Side-chain replacements in a nanobody against holo-[acyl-carrier-protein] synthase

The surface covered by this nanobody was a stretch of β-strands, bordered by loops and helices, on holo-[acyl-carrier-protein] synthase from Alphaproteobacteria. It offered exposed backbone and a mixture of nonpolar and charged side chains. All structures and outcomes here were computed rather than measured, and real binding may differ.

Target sequence: MIVGLGSDLIDIRRVEKTIARFGERFTERCFTEVERLKSDGRKARGASYAKRFAAKEACAKALGTGIARGVFWHEMGVVNLPGGKPTMELTGAAAVHLAALIPAGMEARIHLTITDDYPLAQAFVIIEAV

Starting nanobody: QVQLVESGGGLVQAGGSLRLSCAASGRTSSLRAMAWFRRAPGKEREFVAAILLIIRSRYYTDSVKGRFTISRDHAKNTVSLQMNSLRPEDTAVYYCAASEDADLTEEEFKSWGQGTRVTVSA

Numbering runs sequentially along each chain and follows no antibody scheme. Each design was made from the current lead, initially the starting nanobody, and compared with it.

The first design combined D101M and L104W in the binder's CDR3. D101 had rested against target V34, while L104 had touched target L81 and P82 and shared a backbone hydrogen bond with N80. The modeled complex suggested that the pair loosened binding. M101 reached target E33 as well as V34, and W104 still touched L81 and P82, but the N80 bond disappeared, as did backbone bonds from binder R58 to target E107 and R109. The larger side chains may have shifted the binder at a cost that new contacts elsewhere could not repay.

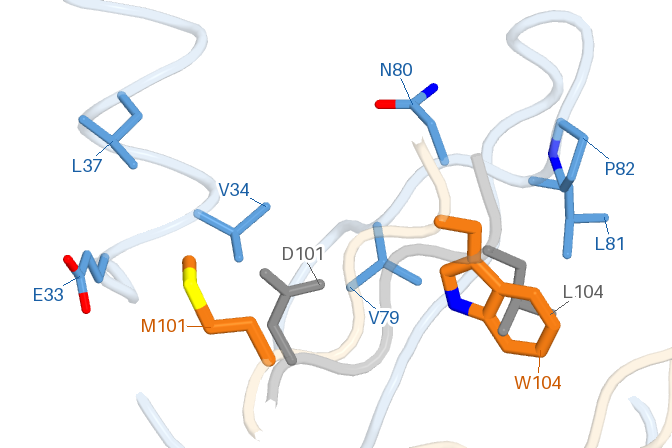
D101M and L104W near target V34, N80, L81 and P82, with old side chains gray, new ones orange and target residues blue. Dashes in these pictures mark polar contacts in a single prediction; the text goes by what most predictions agree on, which may be fewer bonds.

The second design carried I55V, T105S and F109Y. In CDR2, I55 had packed against target L90 and L98; in CDR3, T105 had grazed target N80 and L81, and F109 had no steady partner. The binder was predicted to end up binding far worse, and it could not be placed reliably. Shortening I55 may have weakened a hydrophobic contact, although its effect was not isolated.

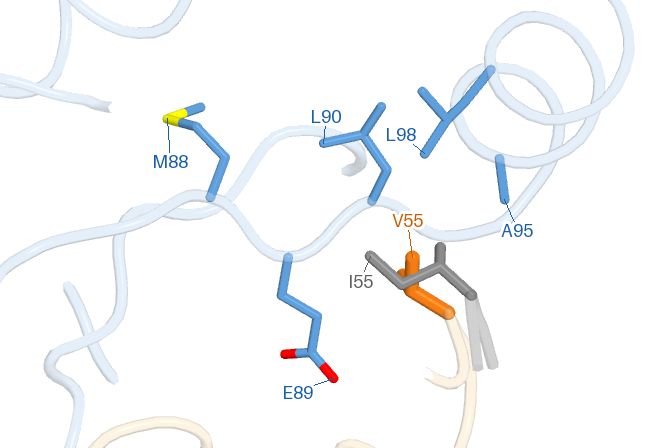
I55V beside target L90, A95 and L98.

The third design made the single CDR2 replacement R58T. The arginine had lain against target E107, formed a salt bridge with it, and made backbone hydrogen bonds to E107 and R109. The predicted outcome was a large loss of affinity. No dependable complex emerged, so the arginine's contacts may have been needed in this particular background.

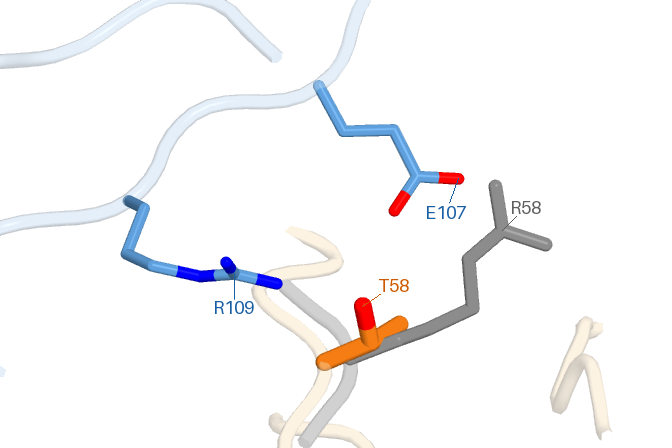
R58T beside target E107 and R109.

The fourth design paired D103H with L104M in CDR3. D103 had formed a salt bridge with target K38, touched N80 and bonded to its backbone, while L104 had lain along target N80, L81 and P82. Binding probably improved, according to the prediction, and this became the current lead. H103 gave up the salt bridge, kept the N80 contacts and touched target V34; M104 retained the leucine's contacts. Flexible methionine might have fitted better, but this comparison alone could not assign credit.

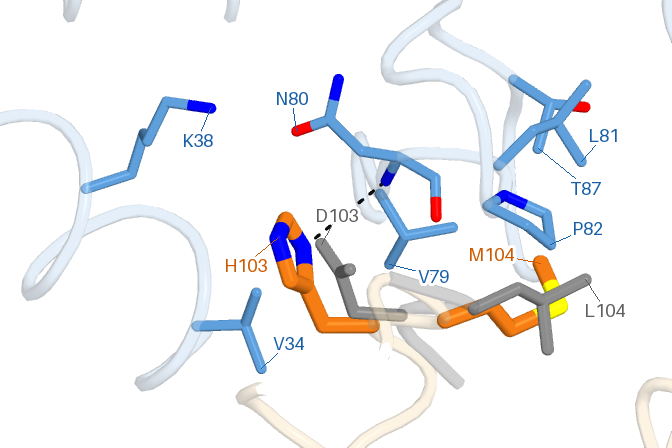
D103H and L104M near target V34, K38, N80, L81 and P82.

The fifth design introduced I54S and R56G in CDR2, together with H103D. I54 had packed against target T91, R56 had brushed E107, and H103 had contacted V34 and N80. Computed affinity decreased sharply. S54 bonded to the backbone of target L90, while D103 touched V34 and paired with K38 but lacked the N80 contacts. Lost packing on T91, or a loop loosened by glycine, could have been responsible.

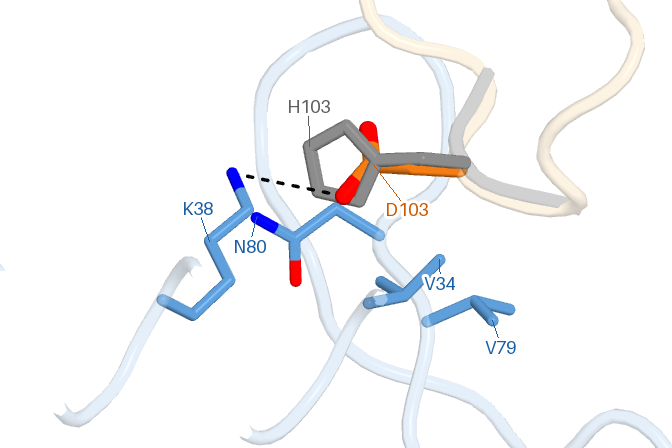
H103D near target V34, K38 and N80.

The sixth design made H103D alone, again removing the histidine that touched target V34 and N80. The model indicated tighter binding, and this became the current lead. D103 touched N80 and bonded to its backbone, contacts that did not explain the gain. The lead now differed from the start only by L104M, which established the methionine's predicted benefit. The fifth design's loss therefore probably involved I54S, R56G or both.

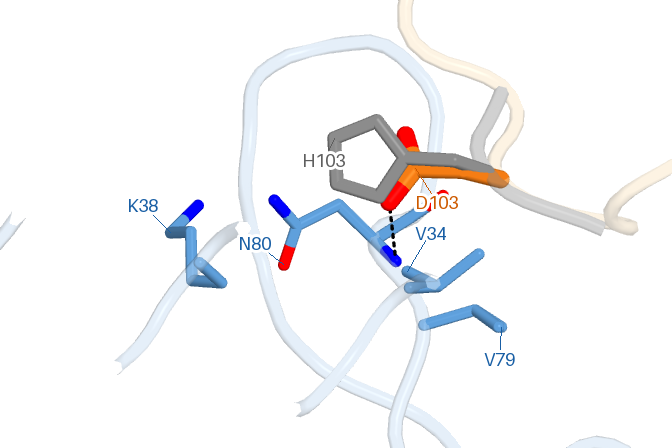
H103D beside target V34, K38, V79 and N80.

The seventh design combined I55T, S57T and D103T. I55 had contacted target L90 and L98, while S57 and D103 had bonded to the target backbone at A108 and N80, respectively. The binder came out with much weaker predicted binding and no trustworthy placement. A polar threonine would plausibly suit the two leucines poorly, though any of the replacements could have contributed.

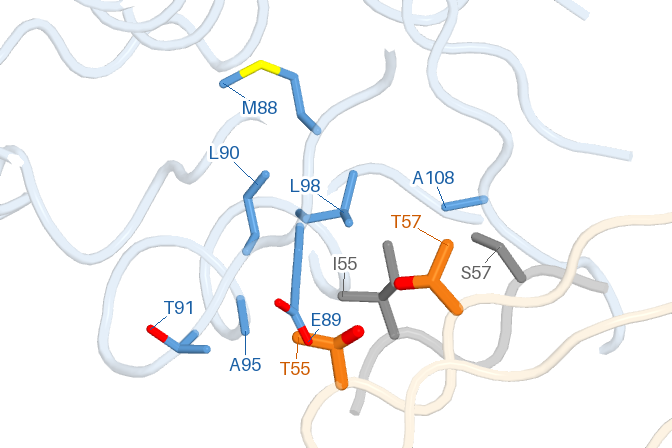
I55T and S57T near target L90, L98 and A108.

The eighth design repeated R58T, now alongside M104. The arginine had still held its salt bridge to target E107 and its backbone bonds to E107 and R109. The prediction was essentially no change in affinity, and the current lead stayed. T58 kept only the R109 bond, and binder D103 stopped packing on target N80, but binder L52 and Y59 gained contacts with target E89 and T87. Compared with the third design, this suggested that M104 had made the arginine dispensable.

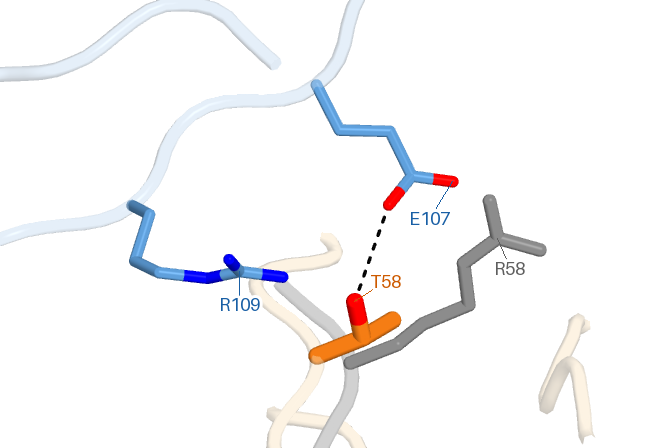
R58T with target E107 and R109.

The ninth design carried R32Y, Y59L and D101Y. R32 in CDR1 had formed a salt bridge with target E89, Y59 in CDR2 had leaned on L81, and D101 had touched V34. Binding was expected to deteriorate greatly. The binder's position was uncertain, and the lost charge pair was only one possible cause.

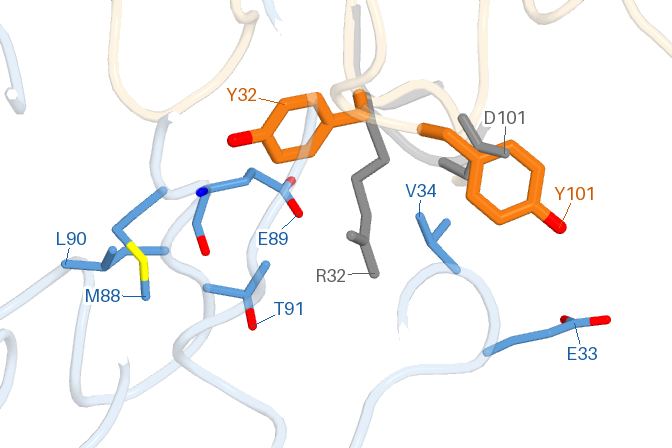
R32Y and D101Y, overlaid on the earlier design's pose, near target V34 and E89.

The tenth design combined L52F, R58T and D101S. L52 in CDR2 had scarcely reached target M88, R58 had engaged E107 and R109, and D101 had rested on V34. Predicted affinity increased, and all three replacements passed into the current lead. F52 packed against target V79, L81, T87 and E89. T58 kept the backbone bonds and exchanged the salt bridge for a hydrogen bond to E107, S101 only skimmed the surface, and binder Y59 gained contact with target R109. The aromatic ring probably filled space that leucine had left open, although no design tested L52F alone.

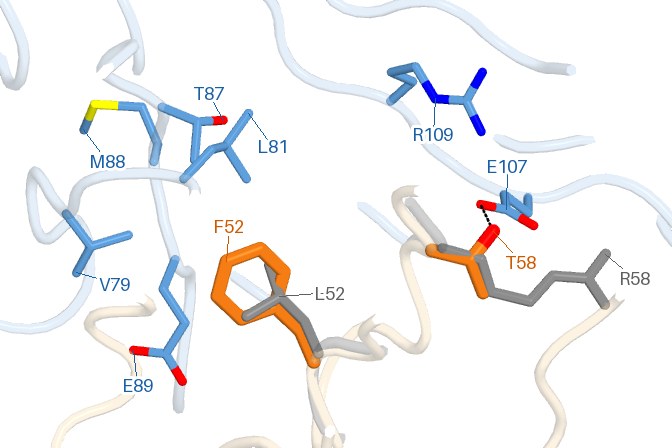
L52F and R58T near target V79, L81, T87, E89, E107 and R109.

The eleventh design made R32Y by itself, replacing the arginine paired with target E89. Modeling suggested that this loosened binding severely, and it yielded no reliable arrangement. Neutral tyrosine cannot form a salt bridge, so the charge pair was probably an important anchor.

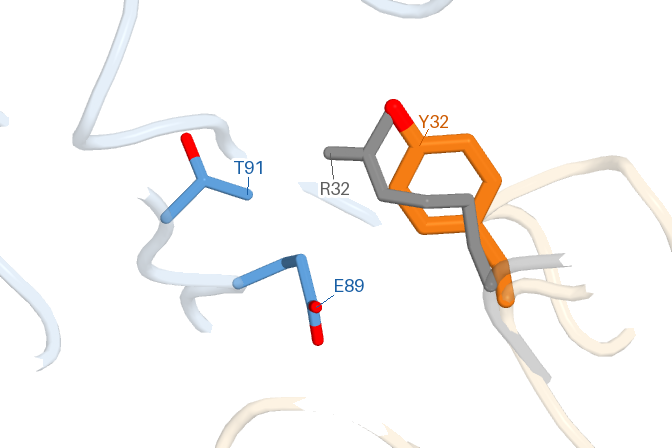
R32Y beside target E89 and T91.

The twelfth design, D103E, lengthened the acidic side chain that had touched target N80 and bonded to its backbone. In the model, the binder ended up binding about as well as before, and the lead kept D103. E103 preserved those contacts and added packing on target V34, a salt bridge to K38 and a further hydrogen bond to N80. The cost of ordering and desolvating the longer side chain may have offset these additions.

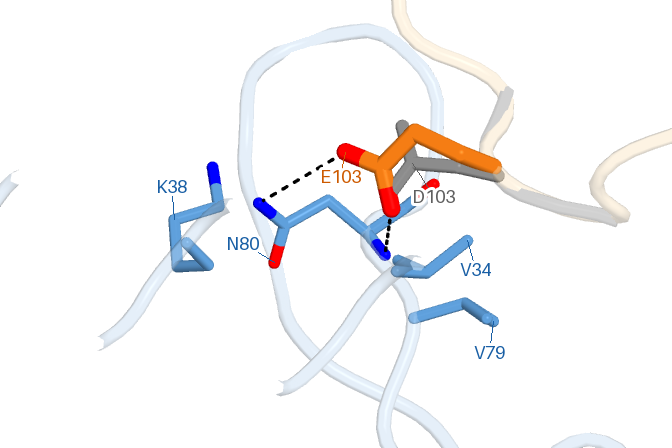
D103E near target V34, K38 and N80.

The thirteenth design placed I54Y, R56K and Y59V in CDR2. I54 had rested on target T91, R56 had grazed E107, and Y59 had packed against L81 and R109. A steep loss of affinity was predicted, with no well-defined complex. Crowding at position 54 or lost packing at 59 was plausible, but the effects could not be separated.

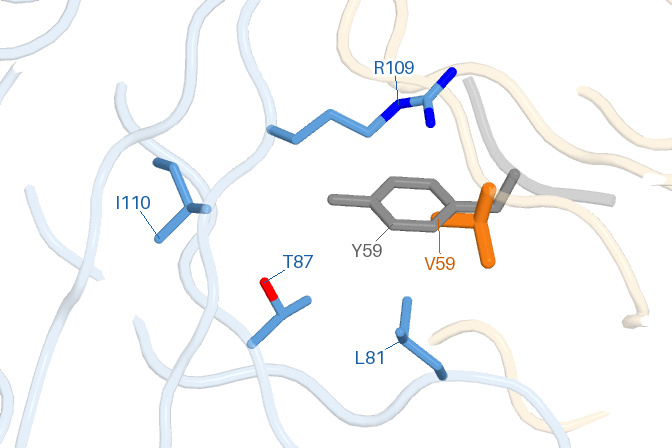
Y59V beside target L81, T87, R109 and I110.

The fourteenth design joined I54T and D103F, altering the residues that met target T91 and N80. Modeled binding deteriorated greatly, and the binder's placement was unresolved. Phenylalanine cannot make aspartate's side-chain hydrogen bonds, and threonine offers less nonpolar surface than isoleucine, so either could have mattered.

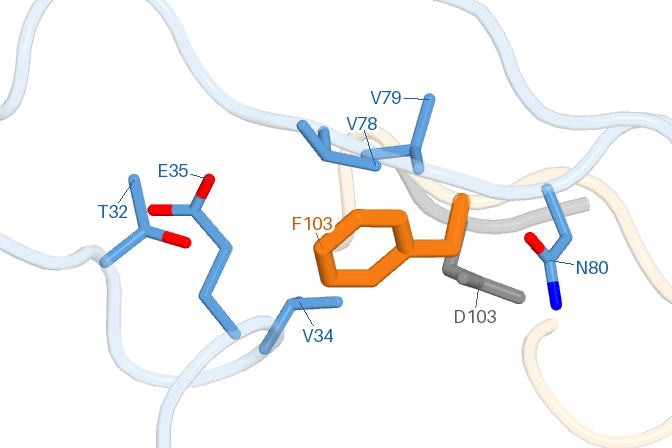
D103F, overlaid on the earlier design's pose, near target V34, V79 and N80.

The fifteenth design, F52Y, added a hydroxyl to the ring lying against target V79, L81, T87 and E89. Its computed affinity decreased by a large margin. Y52 lost contact with L81, and binder S57 and T58 lost their hydrogen bonds to target A108 and E107, although binder Y59 gained bonds to target T87 and I110. Accommodating the hydroxyl probably displaced CDR2.

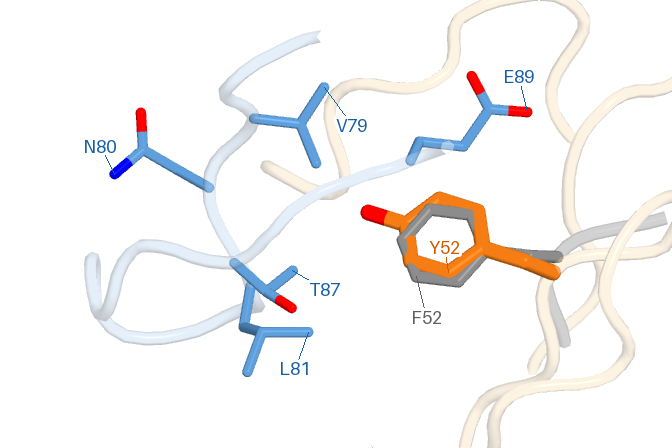
F52Y among target V79, L81, T87 and E89.

The best design overall was the tenth, which carried L52F, R58T, D101S and L104M and was predicted to bind far better than the start.

Its sequence: QVQLVESGGGLVQAGGSLRLSCAASGRTSSLRAMAWFRRAPGKEREFVAAIFLIIRSTYYTDSVKGRFTISRDHAKNTVSLQMNSLRPEDTAVYYCAASESADMTEEEFKSWGQGTRVTVSA

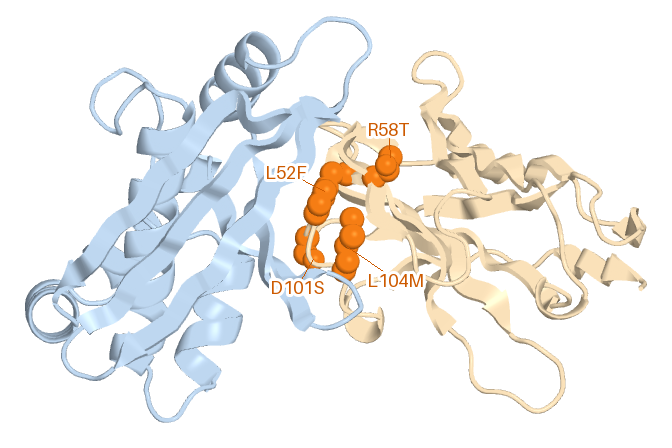
The whole final complex, with the target pale blue, the binder pale orange and side chains that differ from the start as orange spheres.

For this target, the predictions favor nonpolar packing combined with hydrogen bonds along the strands. Around target V79, L81 and P82, they favor phenylalanine at binder position 52 and methionine at 104, supported by Y59 and framework F47. Binder I54 and I55 cover target T91, L90 and L98 and seem worth keeping, although they were only replaced alongside other residues. Among polar contacts, the predictions favor binder R32 opposite target E89, an acidic residue at 103 beside target N80, and preserved bonds from binder positions 57 and 58 to target E107, A108 and R109. Threonine served at 58 only when M104 was present. The predictions argue against tyrosine at binder position 32 or 52 and, less certainly, against tryptophan at 104 or smaller or more polar residues at 54 and 55.